# Tuning a nanobody against an Elizabethkingia single-stranded DNA-binding protein

The target is a single-stranded DNA-binding protein from Elizabethkingia: MEKTNRIYLSGEIIADVDFSCESCAIAWVKLETIDSFVDEAGEEYSTVQDHNLVAVGNIAEIFKNFLLKGMKIQVWGKLAYHSYKEGDKDLRHVSIHVEKVKY

The starting nanobody, numbered sequentially along its chain, is: QVQLVESGGGLVQAGGSLRLSCAVSGRISSISTMGWFRQAPGKEREFVATISLSIGYTLYADSVKGRFTISRDTAKNMVFLQMNSLKIEDTALYYCAVNLEGLLWAEPPEEDFDYWGQGTQVTVSS

In silico complex, binder last:
């Protein structure tokens, strides 16, 4: 069995794309997804989730110049975890590093 | 069925220029991404340049940035590669390729391209 780290999301950009550094070409993106579920009684439920996307290099430039809040996009990438300490707590931050996009 | 035909290859002295053309027969969507790859003898095929037909976004391999320019003529279904300041290392068989889904990549993998031309030879002499 091959070990894999692959993410596919289809959703909407829900905040202005955040560019932290022009010379490093990094973009932070919030993507909203909605999952729908119907229970045994036929009642419909929805789960809304916000995902943190990180793009670097030319993908960051694509988000900067062509992909705006309100647009629906598809992204492929990898989960990435960053651990850090806040006081005496060990915390984890998760993001999706974008490798390709379709708008 | 899509067919791609490259032209414009040939022999050129180092420091010279060539312009490659890729004609597309058949229908492709304006969302398609087209590109150029190259393969030197004994080497694996490598990415050279891509262009999104709908928005005109261009991407280049580091080895050709500043020397090569990809462009499009959407009315004629053609893509071009202007190659300036050619080096001996640019000697290769150059392929035109298309991705029909309109994908944009950090680095374009050849397996994401749906159709390929037969290639046109570029030979750079000293």
């Amino acid at each position: 069995m091959e070990k894999t780290n692959r993410i596919y999301l289809s959703g909407e950009i829900i905040a202005d794309v955040d560019f932290s550094c022009e010379s490093c070409a990094i973009a932070w993106v919030k993507l909203e997804t909605i999952d729908s579920f119907v229970d045994e009684a036929g009642e419909e439920y929805s789960t809304v989730q916000d995902h943190n996307l990180v793009a670097v290099g030319n993908i960051a430039e694509i988000f900067k110049n062509f992909l705006l809040k309100g647009m629906k996009i598809q992204v492929w990438g990898k989960l990435a975890y960053h651990s850090y300490k806040e006081g005496d707590k060990d915390l984890r931050h998760v993001s999706i590093h974008v490798e390709k996009v379709k708008y | 069925q899509v067919q791609l035909v490259e032209s414009g290859g040939g022999l050129v002295q180092a420091g010279g220029s060539l312009r490659l053309s890729c004609a597309v027969s058949g229908r492709i969507s304006s969302i398609s991404t087209m590109g150029w790859f190259r393969q030197a003898p004994g080497k694996e095929r490598e990415f050279v340049a891509t262009i999104s037909l709908s928005i005109g976004y261009t991407l280049y391999a580091d080895s050709v940035k500043g020397r090569f320019t990809i462009s499009r003529d959407t009315a004629k279904n053609m893509v071009f590669l202007q190659m300036n300041s050619l080096k001996i290392e640019d000697t290769a068989l150059y392929y035109c390729a298309v991705n029909l889904e309109g994908l944009l990549w950090a680095e374009p993998p050849e397996e994401d391209f749906d159709y390929w031309g037969q290639g046109t030879q570029v030979t750079v002499s000293s």

All structures and binding effects here are model predictions, so experiments might show something different.

## First contacts in CDR3 and CDR2

We begin with W105V and A106I in CDR3. Both original residues hydrogen-bond through their backbones to target N58; W105 also rests on target K100, while A106 touches I59 and pairs with the E99 backbone. With these mutations, the binder is predicted to bind far less avidly. No reliable pose emerges. Two β-branched residues could strain this backbone, though neither is tested alone.

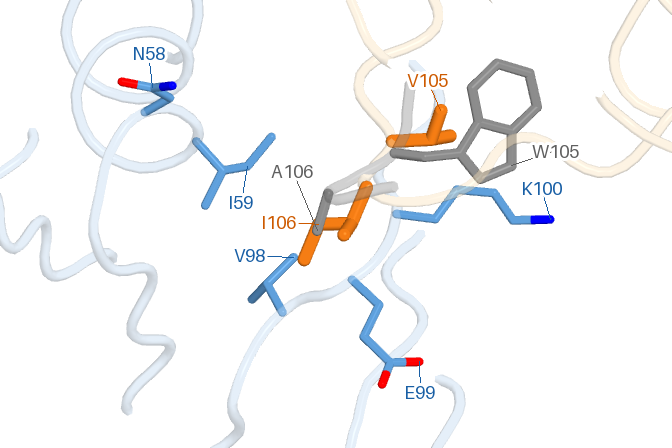
W105V and A106I near target N58, I59, E99 and K100, with old side chains gray, new ones orange and target residues blue. The close-ups each come from a single predicted structure, whose polar contacts are dashed; a bond that most other predictions lack is treated as absent in the text.

Next come I55M and L59I in CDR2, where I55 lies against target F66 and Y103, and L59 against target N58. The predicted consequence for complex formation is a loss. Both replacements keep those partners and binder E101 gains a salt bridge to target K102, but W105 loses its bond to N58. The new shapes may fit less comfortably.

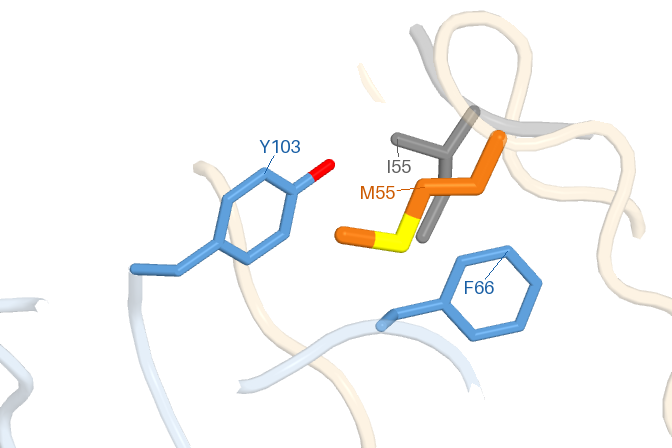
I55M beside target F66 and Y103.

E101Y and G102S alter CDR3 residues that only graze target K102 and V101, respectively. Introducing them is expected to lower binding sharply. The model cannot place this variant convincingly, hinting that lightly touching residues may still shape the loop.

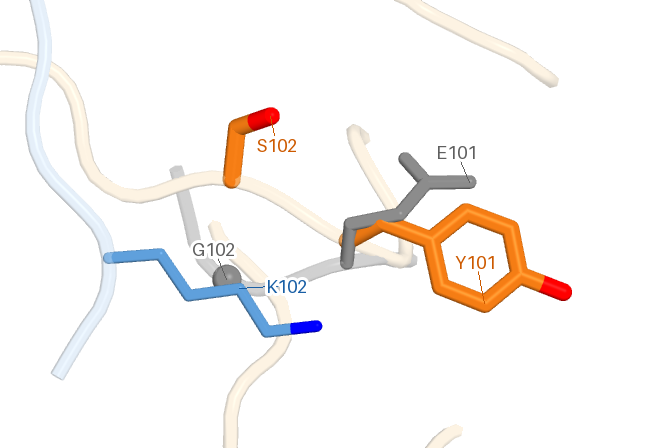
E101Y and G102S near target K102, with the variant laid onto the earlier design's pose.

## Around the target's terminal tyrosine

Consider S54G, which removes a CDR2 hydroxyl that hydrogen-bonds to target Y103. Relative to the starting design, predicted affinity is raised, and this becomes the incumbent, the design to beat. Glycine hardly reaches Y103, and binder Y57 and A106 lose bonds to target N58. The contacts don't explain the gain; perhaps glycine relaxes the turn.

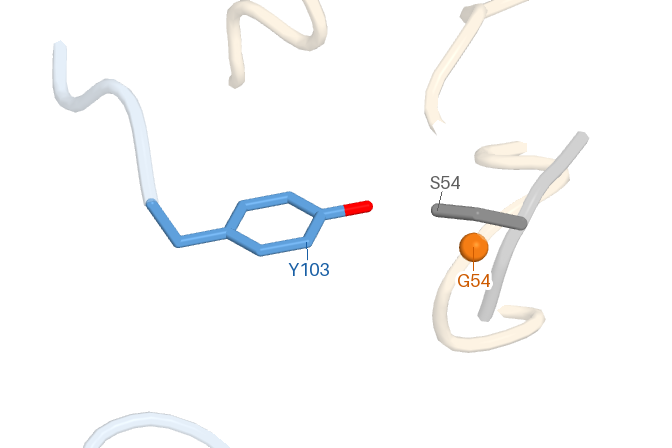
S54G next to target Y103.

Binder I31, in CDR1, brushes target Y103, and S52, in CDR2, hydrogen-bonds to it. With I31R and S52V, the binder is predicted to bind less avidly. Arginine lies against Y103 and bonds to its backbone, and polar contacts appear elsewhere. However, valine cannot make serine's bond, I55 slips off Y103 and W105 loses its bond to target N58, losses that may outweigh the additions.

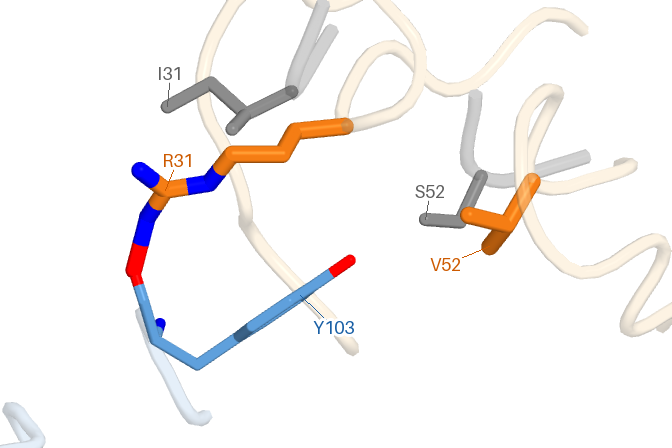
I31R and S52V around target Y103.

## The target's strand surface

The next step pairs I55L with L103E. Binder I55 contacts target F66 and Y103, while L103, in CDR3, sits on target W76, K100 and K102. The predicted consequence is a large loss, with no dependable pose. Nearby lysines might seem to invite glutamate, but their stems and the tryptophan ring probably prefer nonpolar cover.

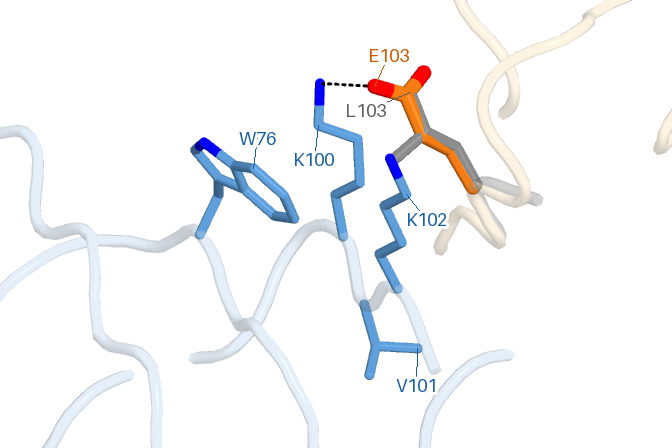
L103E among target W76, K100, V101 and K102.

I31T and L103W revisit that leucine and the isoleucine skimming target Y103. Introducing them should raise binding, according to the model, and both join the incumbent. Threonine remains peripheral, while tryptophan spreads across target Q74, V75, K100, V101 and K102. Its broad ring is the likelier contributor, although the pair is never separated.

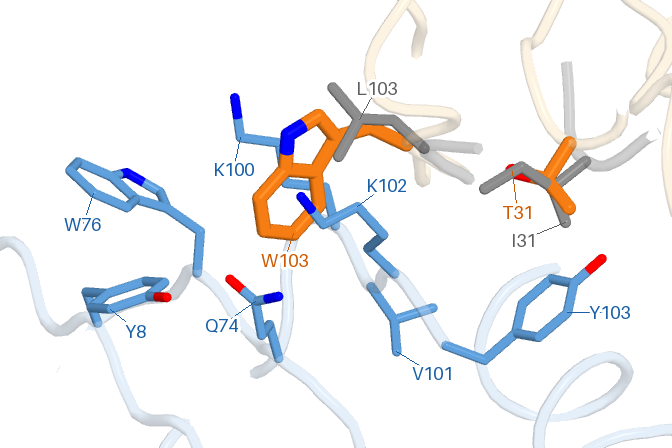
L103W and I31T, with target Y8, Q74, W76 and K100 through Y103.

## CDR2 and the helical face

Consider S52A, at a serine now only just touching target Y103. Predicted affinity is about the same, so the incumbent stays. Alanine makes no lasting target contact, suggesting that the hydroxyl contributes little here.

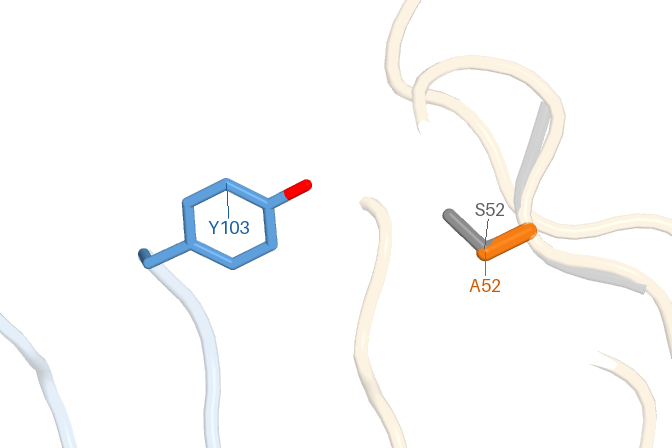
S52A near target Y103.

Binder Y57 covers the helical target residues I62 and F66, and L59 meets target N58. With Y57S and L59F, the binder is expected to bind less avidly. Serine retains only F66, while phenylalanine reaches both N58 and I62. A ring at 59 apparently cannot replace the one at 57.

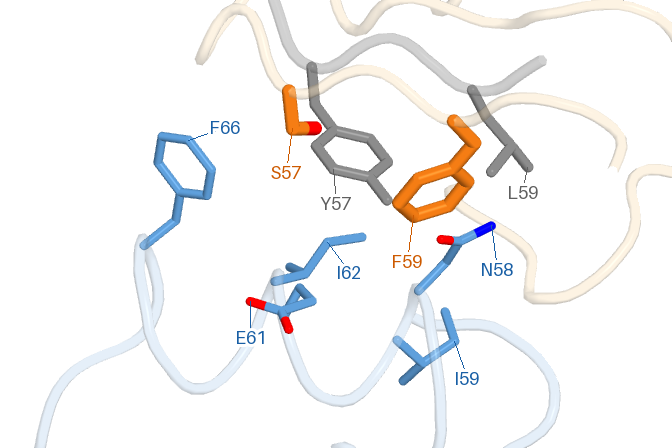
Y57S and L59F facing target N58, I59, E61, I62 and F66.

S52F and L59P change the serine at the fringe of target Y103 and the leucine on target N58. The computed consequence for binding is a heavy loss. No credible complex forms in the model. Phenylalanine could crowd the loop, and proline could disrupt the strand leaving it.

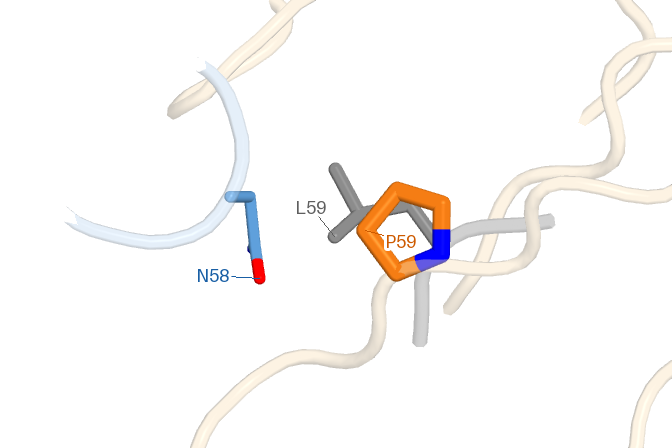
L59P beside target N58.

## CDR3 along the lysines

L104I and D112S come next. Binder L104 touches target I62 and pairs backbones with V101, while D112 forms a salt bridge with target K100. Introducing both is predicted to lower binding greatly. The pose becomes uncertain: serine gives up the charge pair, and isoleucine's branching may disturb the backbone pairing.

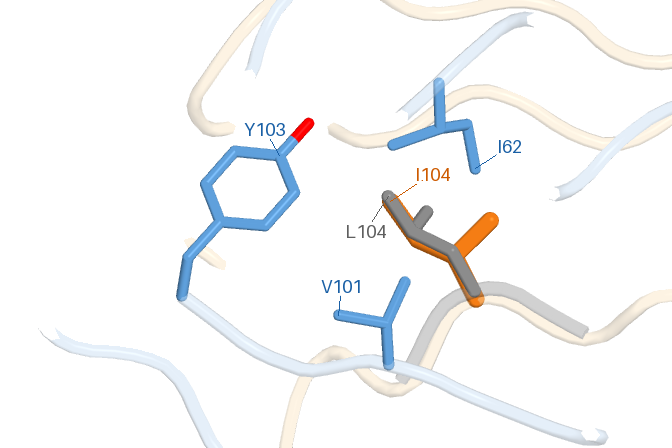
L104I near target I62, V101 and Y103.

Consider E101Y alone, replacing a glutamate in faint contact with target K102. Modelled affinity is greatly lowered. Yet tyrosine touches and hydrogen-bonds to target Q74 and K102, and binder T31 bonds to K102 too. These contacts don't account for the drop. Losing a negative charge beside lysine might, and could also underlie the earlier E101Y and G102S result.

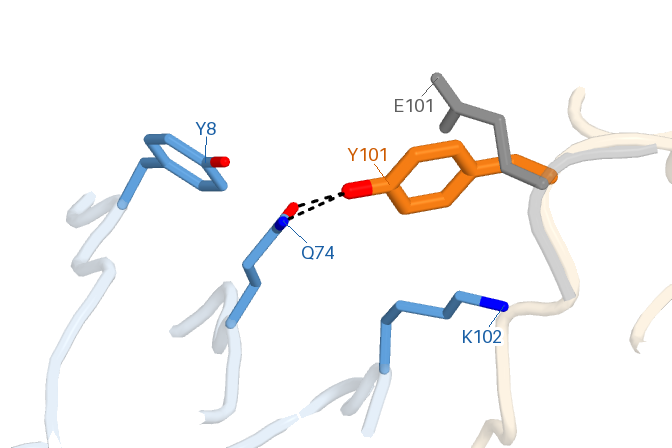
E101Y with target Y8, Q74 and K102.

Binder G54 scarcely meets target Y103, and D112 is paired with target K100. With G54Q and D112M, the binder is predicted to bind far more weakly. There is no trustworthy pose to inspect, but the acid is gone again, and glutamine may not suit the CDR2 turn.

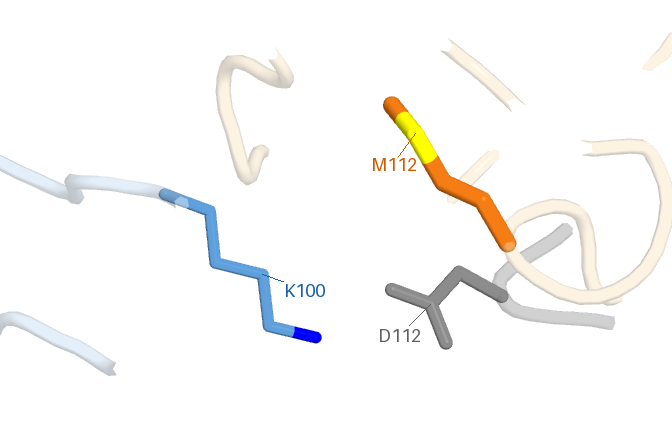
D112M opposite target K100.

## Where CDR3 meets strand and helix

Now take W103Y with A106D. Binder W103 spans target Q74, V75 and K100 through K102, and A106 pairs with the backbone of target E99. The predicted consequence is little difference, and neither is kept. The new tyrosine covers target W76, K100 and K102, while aspartate hydrogen-bonds to target N58 and binder W105 lets go of it. A smaller ring and better polar contacts may cancel out.

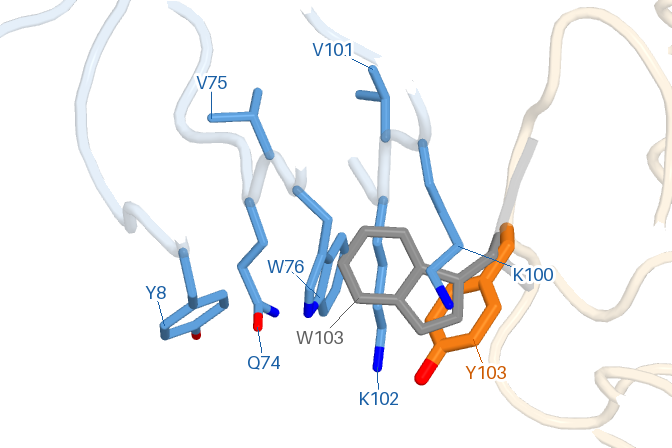
Binder W103Y over target Y8, Q74 through W76 and K100 through K102.

A106D returns, this time with I55L, at the isoleucine against target F66 and Y103. Introducing this pair is expected to raise binding, and both enter the incumbent. Leucine keeps the aromatic partners, and binder T31 settles onto target Y103. Aspartate touches target I59 and bonds to N58's side chain and backbone, while binder W105 again releases N58. Aspartates often cap the start of a helix, which may help here, though I55L could share the credit. That I55L is tolerated also points to L103E as the earlier problem.

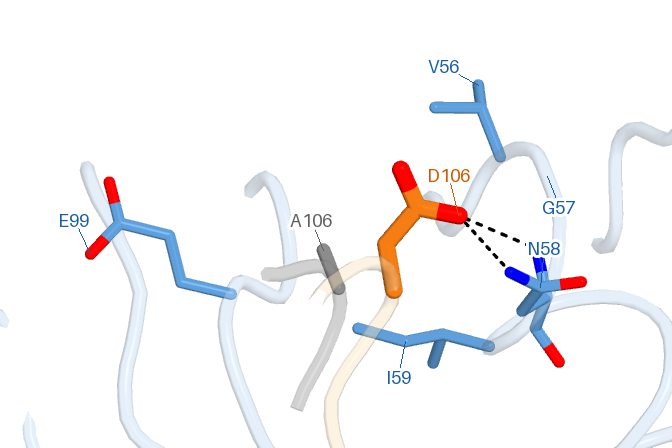
A106D beside target V56 through I59 and E99.

## The edges of the interface

Consider S52A with G102N. The serine lightly touches target Y103, and the glycine target V101 and K102. Predicted affinity is lowered. Alanine loses contact, while asparagine lies against K102 and Y103 and bonds to the latter's backbone. Binder L104 gains packing, but W103 leaves target V75 and D106 leaves I59. Since S52A was neutral earlier, asparagine probably shifts CDR3 unfavorably.

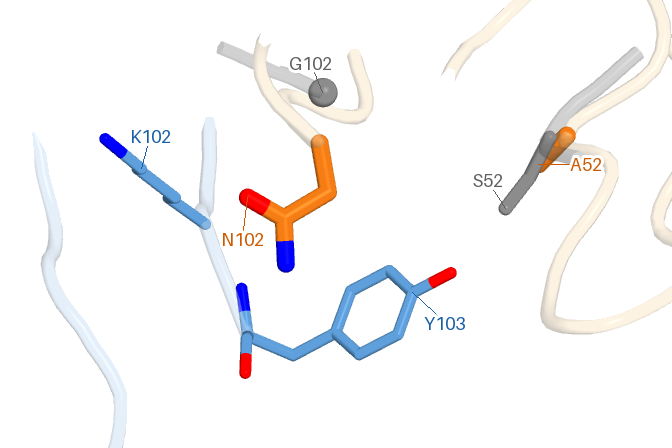
G102N and S52A near target K102 and Y103.

D112T changes only the salt-bridge partner of target K100. With it, the binder is expected to bind far less avidly, and the model finds no convincing pose. This isolates position 112 and suggests that a small polar group cannot stand in for the charge.

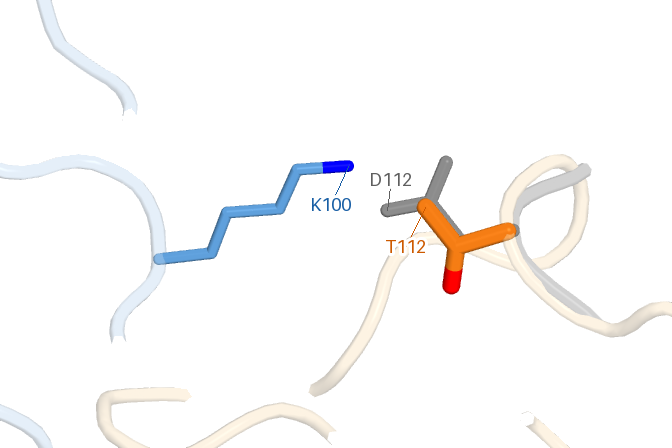
D112T near target K100, with the variant laid onto the earlier design's pose.

S52Y and L59I return to the serine bordering target Y103 and the leucine against target N58. The predicted consequence is a loss. Tyrosine reaches target I62, isoleucine keeps N58 and binder L104 gains target Y103. Meanwhile T31 leaves Y103 and E101 loses a salt bridge to target K102, so the added bulk may displace the binder.

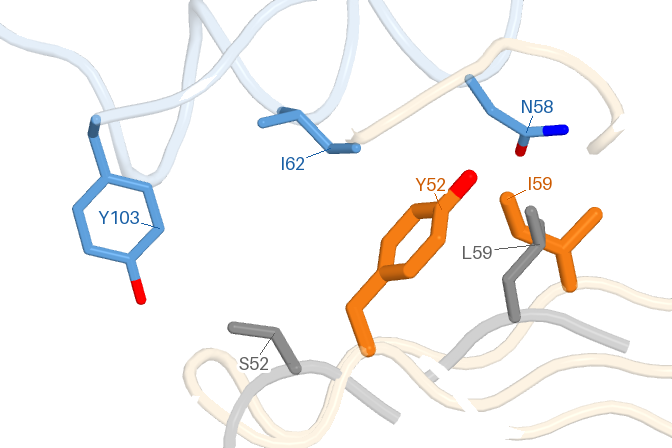
L59I and S52Y with target N58, I62 and Y103.

T31S and D112N alter the threonine resting on target Y103 and the aspartate paired with target K100. Introducing them is predicted to lower binding steeply. Serine holds Y103, but asparagine barely reaches K100; binder W103 gains target Y8 and D106 loses I59. Asparagine is close to aspartate in shape, so the missing charge is the likely cause.

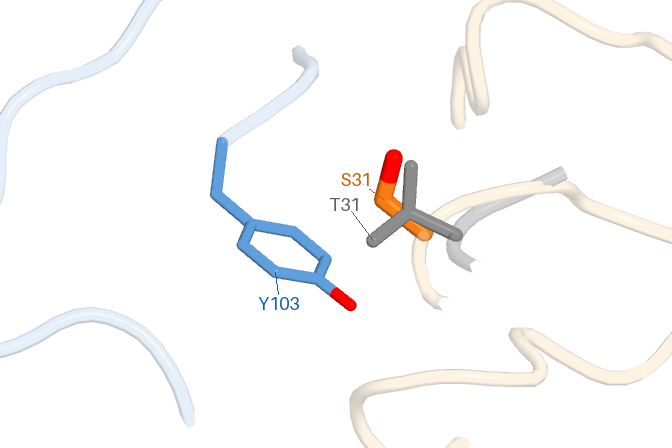
T31S against target Y103.

## What this target wants

The best design carries I31T, S54G, I55L, L103W and A106D, and is predicted to bind far better than the start, in a confidently modelled pose: QVQLVESGGGLVQAGGSLRLSCAVSGRISSTSTMGWFRQAPGKEREFVATISLGLGYTLYADSVKGRFTISRDTAKNMVFLQMNSLKIEDTALYYCAVNLEGWLWDEPPEEDFDYWGQGTQVTVSS

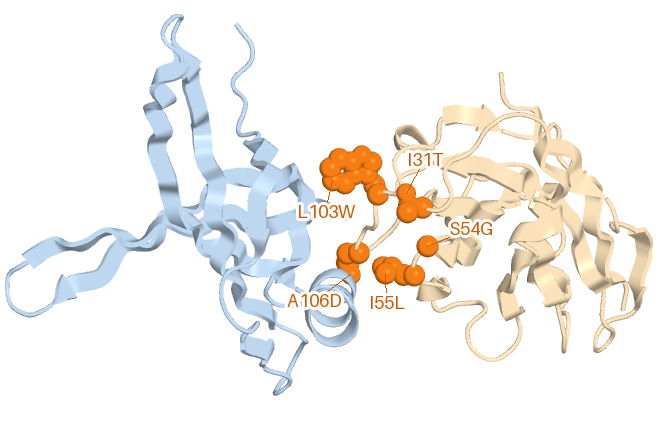
The final complex, with the target pale blue, the binder pale orange and side chains that differ from the start as orange spheres.

The predictions favor an interface centered on CDR3. A broad aromatic at binder 103 covers the target's strands, L104 pairs with the backbone of target V101, W105 rests on K100, and aspartate at 106 engages N58 at the start of the helix. Acids at binder 101 and 112 face target K102 and K100. The evidence for D112 is especially consistent, as every variant lacking it is predicted to bind far worse.

In CDR2, the predictions favor leucine at 55 and tyrosine at 57 over the target's nonpolar patch of I62, F66 and Y103, with leucine at 59 against N58. Small residues suit the rim: threonine at 31, serine or alanine at 52, and glycine at 54 and 102.

They argue against removing either lysine-facing acid and, from paired mutations only, against charge at binder 103, bulk at 52 and β-branching at 104 through 106. Extra contacts alone are a poor guide, since several variants gain them and still lose predicted affinity.